# Design review: a minibinder against the chaperone CesF

The target was the chaperone CesF from Enterobacteriaceae.

Target sequence: MNEQFLTDLAHTFGITLEEPTDALAFHDNDGHEWILECAPQSEILFFYCYLSNTEPEQMNKILEINSNREMLGMFLLSLKENKVLLNIAFPANKIDITEFTNLMENGYIIKKEIINSFLL

Starting binder sequence: VVSIALIPFPGGIHFPVYAVSRRRRNSSQFQLVRALSRVLAYAQRMKSRDPEDRREGRRLLRRFLRENPERVAEAFREFDVDENLRVTPQ

In silico complex, binder last:
Amino acid sequence: MNEQFLTDLAHTFGITLEEPTDALAFHDNDGHEWILECAPQSEILFFYCYLSNTEPEQMNKILEINSNREMLGMFLLSLKENKVLLNIAFPANKIDITEFTNLMENGYIIKKEIINSFLL
Amino acid sequence: VVSIALIPFPGGIHFPVYAVSRRRRNSSQFQLVRALSRVLAYAQRMKSRDPEDRREGRRLLRRFLRENPERVAEAFREFDVDENLRVTPQ
Repeated sequence: MNEQFLTDLAHTFGITLEEPTDALAFHDNDGHEWILECAPQSEILFFYCYLSNTEPEQMNKILEINSNREMLGMFLLSLKENKVLLNIAFPANKIDITEFTNLMENGYIIKKEIINSFLL
Repeated sequence: VVSIALIPFPGGIHFPVYAVSRRRRNSSQFQLVRALSRVLAYAQRMKSRDPEDRREGRRLLRRFLRENPERVAEAFREFDVDENLRVTPQ
């Protein structure tokens, strides 16, 4: 189900696939990579961008930014394997191409605000 | 075979996108595809209607090529990029 959604989306984008895919990768205007992937056996999609490796002195700042819902909207900063990620999770059946494009644009703006505030 | 597509974005800029599997995400082939995709992103920014975006795209591309000369050269040696942005091993 979820791999079929990403496979269908890839086809809509004009990507040629030899087999079903479980993730798509994008590069934004600054050259940062975003990943759109589905959790295994789940209808939840994750859309995320790697910002930096984490440092101990950054933890309080990350928590402070995560409390700023006006800045982040539905996005979150998270830690995974010593990496700081800007991410959002959503049900696969709640998004079409137009909504995804808006999500990309909003994520790009939020990323730039975080980097400017956090010096990432 | 890996395909990179360009997705339209407001302002006439296109974003490169490609399929990736969890299994192959860290492979050497995928690292080369990532380098090509990043070059394409900067090239697309250089087509922006905004002169400041065009200058920034050029700056980012020059810096990336300067910092990663061997990876970029290897990517162009190892893969043909056709007119449909299809990336195939040579």

All structures and binding outcomes described here were predicted computationally, not measured.

## 1. Y18K and R22Y

The binder edits Y18K and R22Y ranked far worse than the starting sequence. On the binder's second strand, Y18 had lain against CesF A25 and H27 and hydrogen-bonded to E33, while loop residue R22 had formed a salt bridge with CesF D22. The variant could not be placed reliably, so losing either the ring or the charge pair may have been responsible.

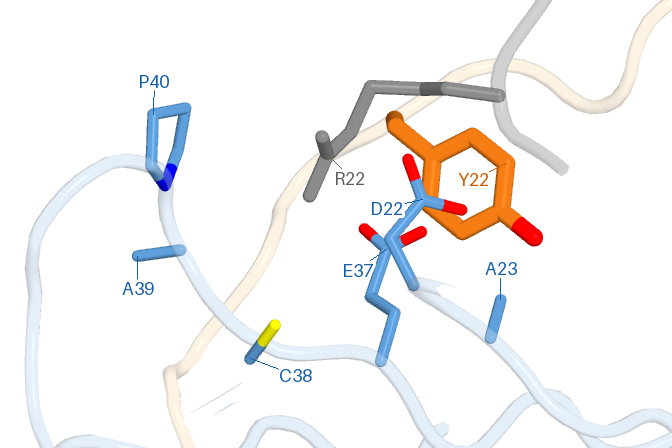
R22Y overlaid on the parent pose near CesF D22 and P40, with the old side chain gray, the new one orange and target residues blue. Here and below, any dashes link polar atoms that lie close in one sampled model; some don't hold up in repeat predictions, and the text doesn't count them.

## 2. R45N and L60Y

Combining R45N with L60Y was predicted to be strongly deleterious. R45, on the binder's first helix, had hydrogen-bonded to the backbone of CesF N29 and paired with D30, which the binder's L60 also touched from the second helix. Asparagine cannot keep that salt bridge, and tyrosine may have crowded the site, but no dependable complex emerged to show this.

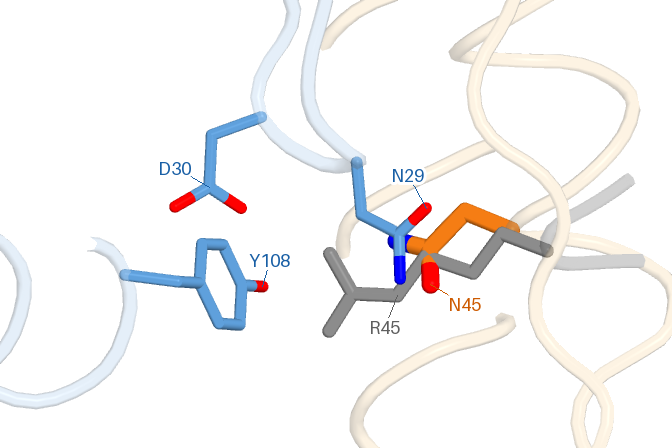
R45N beside CesF N29, D30 and Y108.

## 3. I13V and V20F

With I13V and V20F, both on the second strand, the variant ranked about level with the parent sequence and was not kept. Binder position 13 only grazed CesF N29 either way. F20 preserved the backbone bonds to CesF T21 and A23 and extended its packing to A25 and I35, with no net benefit.

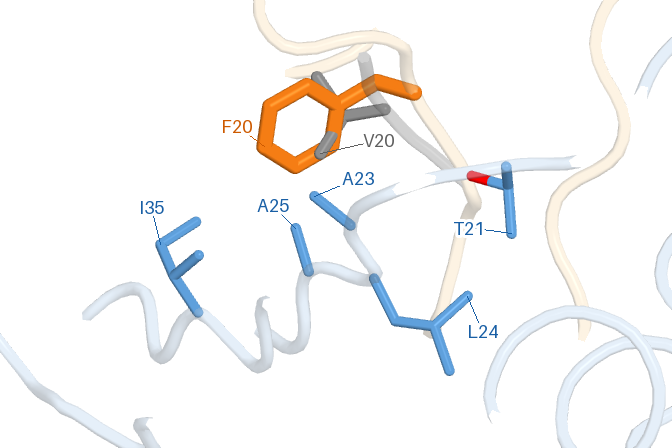
V20F among CesF T21, A23, L24, A25 and I35.

## 4. H14F, V20I, Y42L and R45G

The set H14F, V20I, Y42L and R45G ranked far worse. Glycine at 45 gave up the bonds to CesF N29 and D30, and L42 lost tyrosine's hydrogen bond to the D30 backbone. The binder's F14 merely brushed the target, while I20 stayed paired with it. Glycine may also have loosened the helix, though no edit was isolated.

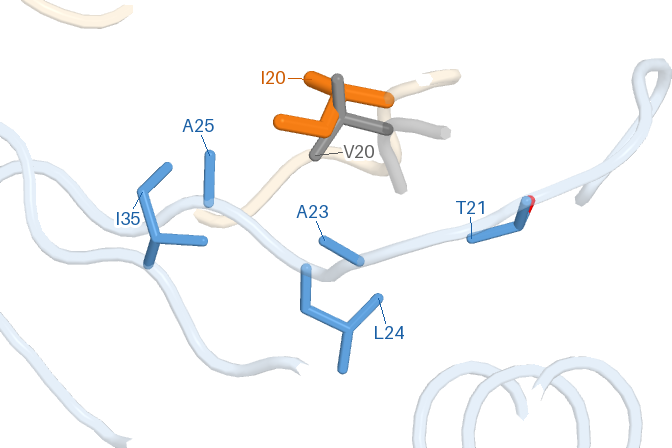
V20I near CesF A23, A25 and I35.

## 5. V17A, Y18F, R38K and Y42A

Together, V17A, Y18F, R38K and Y42A were predicted to be highly deleterious. V17 had nestled against CesF F13, I15 and F26, and the binder's R38 and Y42 had covered CesF H27, D30 and G31. The alanines would shrink this packing, and F18 lacks the hydroxyl to bond CesF E33. These remained inferences, since the variant's placement was uncertain.

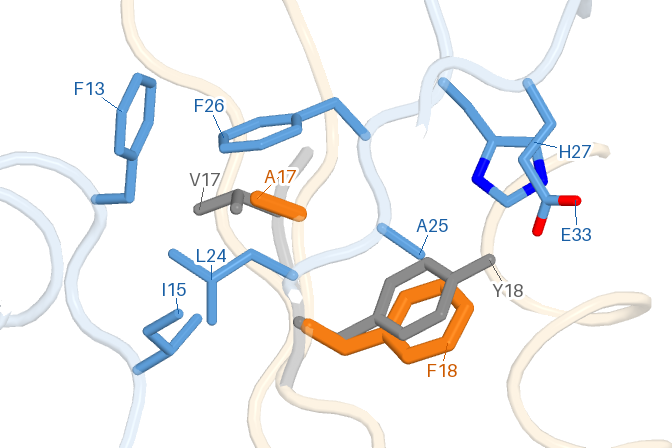
Y18F and V17A with CesF F13, I15, F26, H27 and E33.

## 6. R34N and S37F

The first-helix pair R34N and S37F ranked far below the parent sequence. R34 had made a salt bridge with CesF E33, and S37 a hydrogen bond with CesF H27. No reliable pose was found, but asparagine lacks the charge, and a phenyl ring may not fit where the small serine sat.

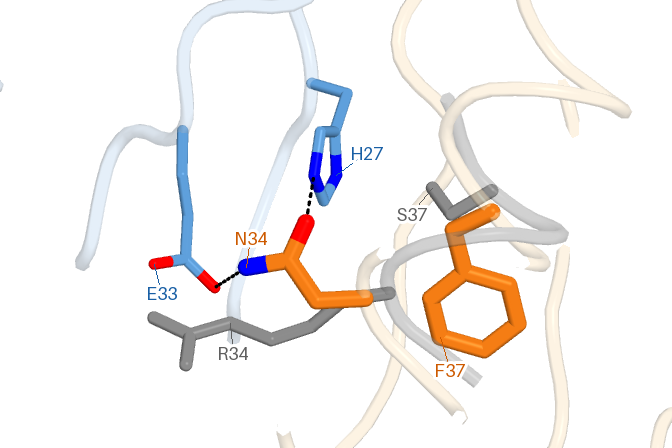
R34N and S37F beside CesF H27 and E33.

## 7. F15Y and R45L

A large deleterious effect was predicted for F15Y with R45L. F15 had rested on CesF M104, a nonpolar neighbor that may not suit a hydroxyl, and leucine at 45 could not reproduce arginine's polar bonds. The complex was too uncertain to separate the two effects.

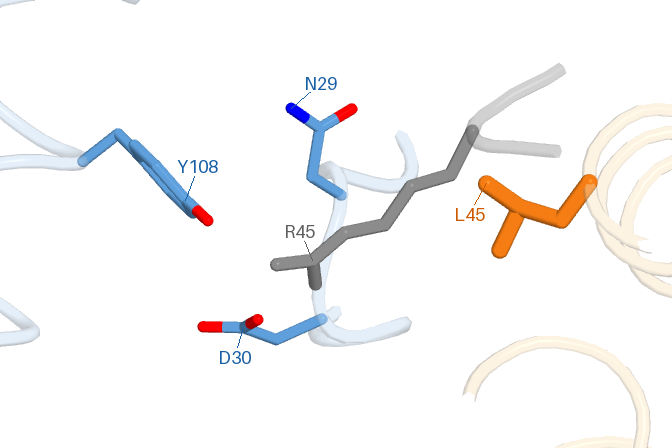
R45L overlaid on the parent pose near CesF N29, D30 and Y108.

## 8. R45L

R45L alone also ranked far worse, again without a trustworthy pose. This edit was thus enough for a large loss, leaving the effect of F15Y unknown. A hydrocarbon side chain was probably a poor partner for the polar CesF loop at N29 and D30.

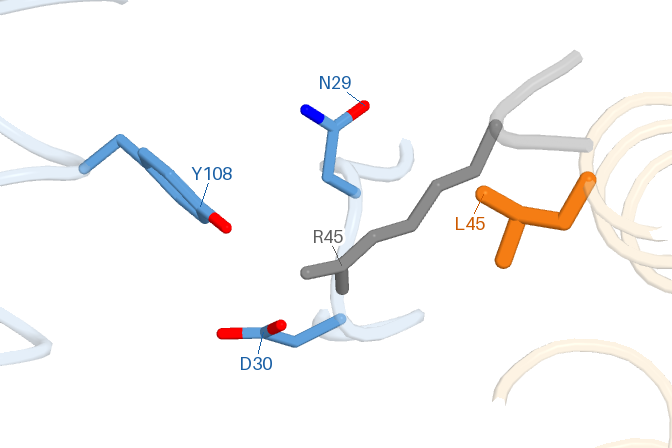
R45L alone, laid onto the parent pose by CesF N29 and D30.

## 9. R45N

On its own, R45N was predicted to be deleterious, though less so than R45L. N45 still touched CesF N29 but lost the backbone hydrogen bond and the D30 salt bridge, which new contacts elsewhere did not offset. The milder loss suggested that L60Y had added to the damage in variant 2.

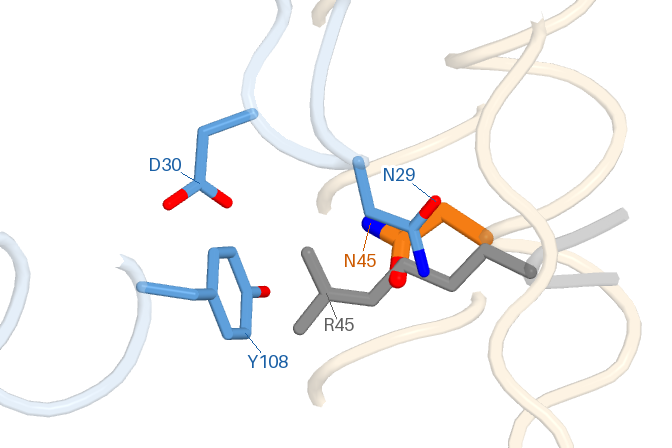
R45N facing CesF N29, D30 and Y108.

## 10. P16Y

P16Y ranked better, and this variant became the parent sequence. Y16 kept the backbone pairing with CesF H27 but lost proline's packing there, and the binder's H14 gained backbone hydrogen bonds to CesF N29. Proline lacks an amide hydrogen and distorts strands, so its removal plausibly let the second strand pair further. The tyrosine ring itself showed no packing against the target.

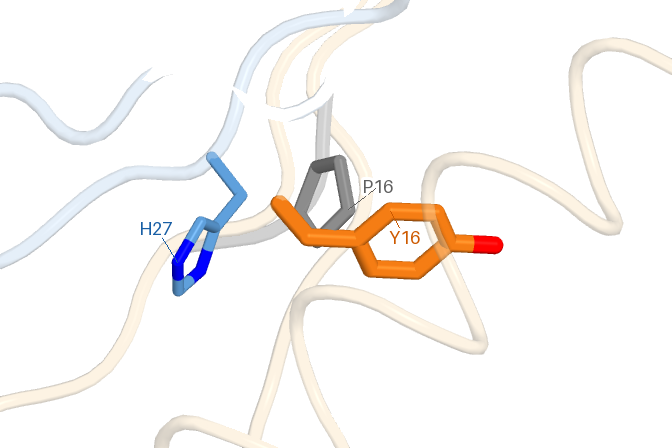
P16Y next to CesF H27.

## 11. R38H and L60D

R38H with L60D ranked far worse than the new parent sequence. H38 added a hydrogen bond to CesF H27, but the binder's S37 lost its own bond to that residue. D60 no longer held contact with CesF D30. Repulsion between the aspartates was a plausible cause, although L60D was never tested alone.

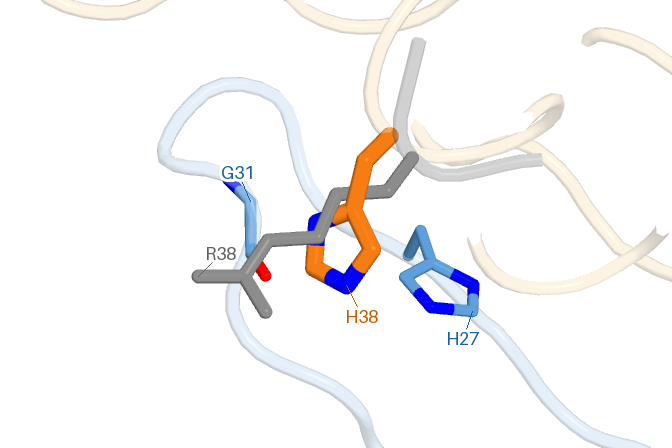
R38H beside CesF H27 and G31.

## 12. F9L and Q29R

The edits F9L and Q29R were predicted to be beneficial, and both were carried forward. On the first strand, the smaller L9 kept CesF M104 and E105 but released T101. Its neighbors I7 and P10 gained contact with CesF M104 and E105, respectively, suggesting a closer fit. Helix position 29 had no lasting target contact before or after, though an indirect contribution remained possible.

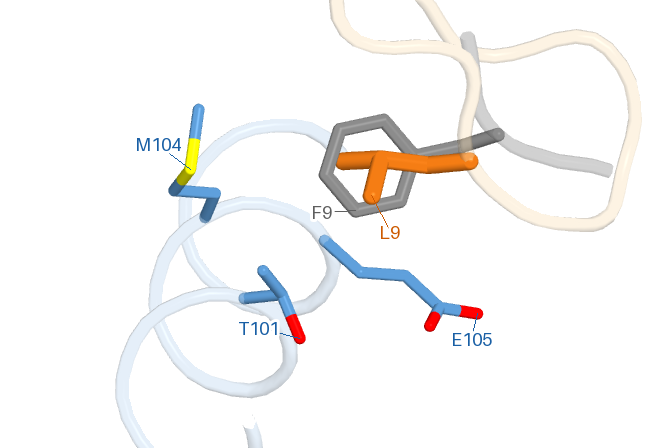
F9L against CesF T101, M104 and E105.

## 13. H14S

The single edit H14S ranked worse. Serine retained the backbone bonds to CesF N29 but not histidine's packing against it, and the flanking binder residues I13 and F15 lost CesF I109 and Y108, respectively. The larger side chain apparently helped seat this end of the strand.

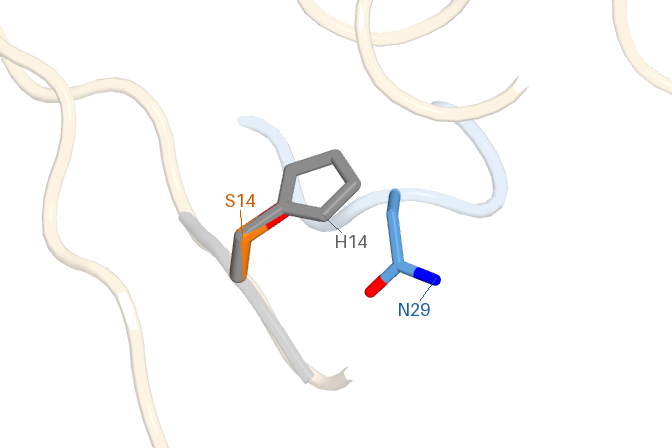
H14S beside CesF N29.

## 14. R24G and R34Q

Pairing R24G with R34Q was predicted to be deleterious. Glycine removed the binder loop's salt bridge to CesF E19, and glutamine reduced the helix's salt bridge with CesF E33 to a hydrogen bond. Either loss of positive charge against this acidic surface could have explained the result.

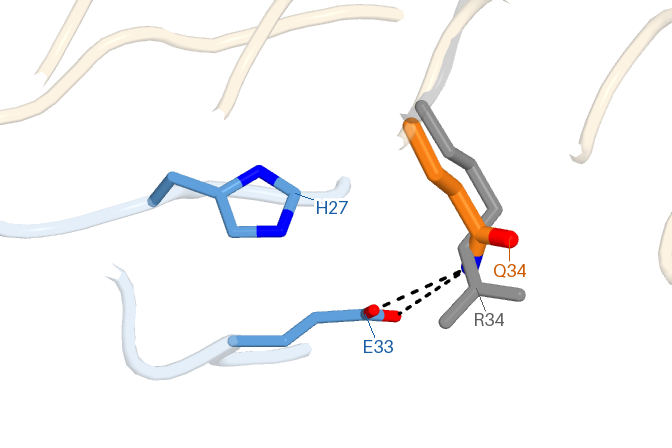
R34Q near CesF H27 and E33.

## 15. R38K and R45N

The variant carrying R38K and R45N ranked better and replaced the parent sequence. K38 touched CesF G31 as well as H27. N45 gave up the salt bridge to CesF D30 but, unlike in variant 9, kept the bond to the N29 backbone. The edit also removed a positive charge that in this parent lay near CesF K112. Either K38 or the edits adopted earlier may have made asparagine acceptable.

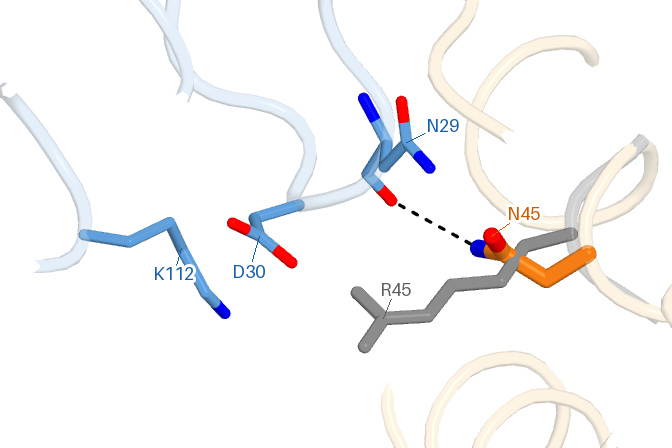
R45N with CesF N29, D30 and K112.

## 16. S3V and V20I

S3V plus V20I was predicted to be neutral, so the parent sequence stood. Binder loop position 3 still only skimmed CesF I15. I20 reached CesF I35, as phenylalanine had in variant 3, and again the extra contact brought no evident gain.

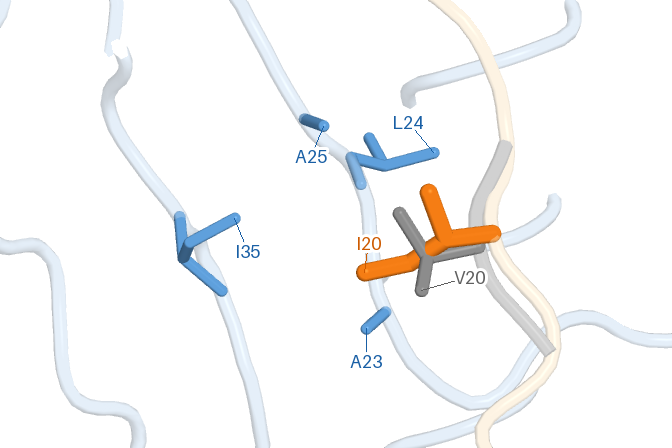
V20I among CesF A23, L24, A25 and I35.

## 17. V1G, V20I, Y42L and Q44L

The combination of V1G, V20I, Y42L and Q44L ranked better and was adopted. G1 traded packing on CesF T16 for a backbone hydrogen bond, and the binder's K38 gained one to CesF H27. Binder residues I20 and L42 kept their predecessors' contacts, while position 44 stayed off the interface. These small shifts did not clearly explain the gain. Because V20I and Y42L were tolerated here, H14F or R45G became likelier causes of the loss in variant 4.

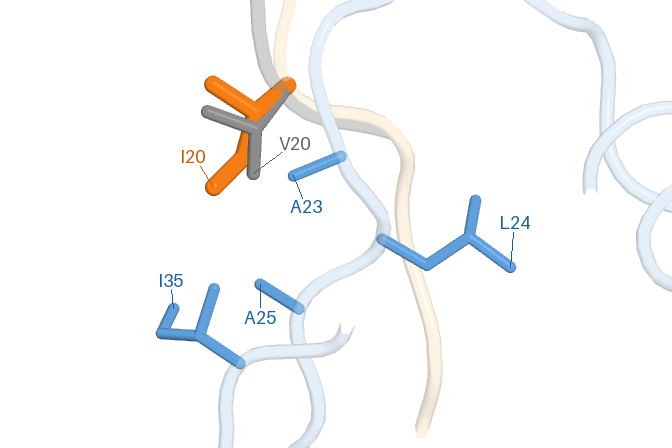
V20I alongside CesF A23, L24, A25 and I35.

## The resulting design and what CesF favored

Variant 17 was the best overall and ranked far better than the start, with a confidently predicted interface. It carried V1G, F9L, P16Y, V20I, Q29R, R38K, Y42L, Q44L and R45N.

Final binder sequence: GVSIALIPLPGGIHFYVYAISRRRRNSSRFQLVRALSKVLALALNMKSRDPEDRREGRRLLRRFLRENPERVAEAFREFDVDENLRVTPQ

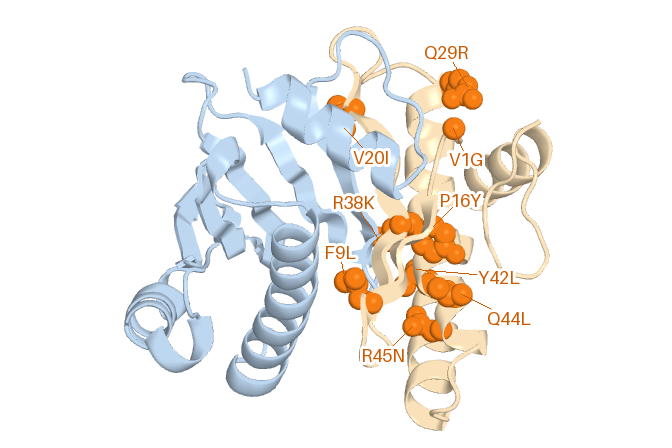
The final complex, with CesF pale blue, the binder pale orange and side chains that differ from the start as orange spheres.

The predictions favored a binder strand, at positions 14 to 20, whose backbone paired with CesF from D22 to N29. It fared better with tyrosine than proline at 16 and with histidine than serine at 14, while extra bulk at 20 brought no clear benefit. Hydrophobic binder residues at 7, 9, 13, 15 and 17 covered the CesF surface around F13, F26, M104 and Y108.

Around that core, the favored designs kept binder Y18, arginines at 22, 24 and 34 facing acidic target residues, a small polar S37 against CesF H27, and L60 beside CesF D30. Binder position 45 did best with a polar side chain bonded to the CesF N29 backbone, whether arginine or, in the later setting, asparagine. The predictions argued directly against leucine at 45. On the weaker evidence of combined edits, they also disfavored alanine at 17, a bulky ring at 37, glycine at 45, and aspartate or tyrosine at 60.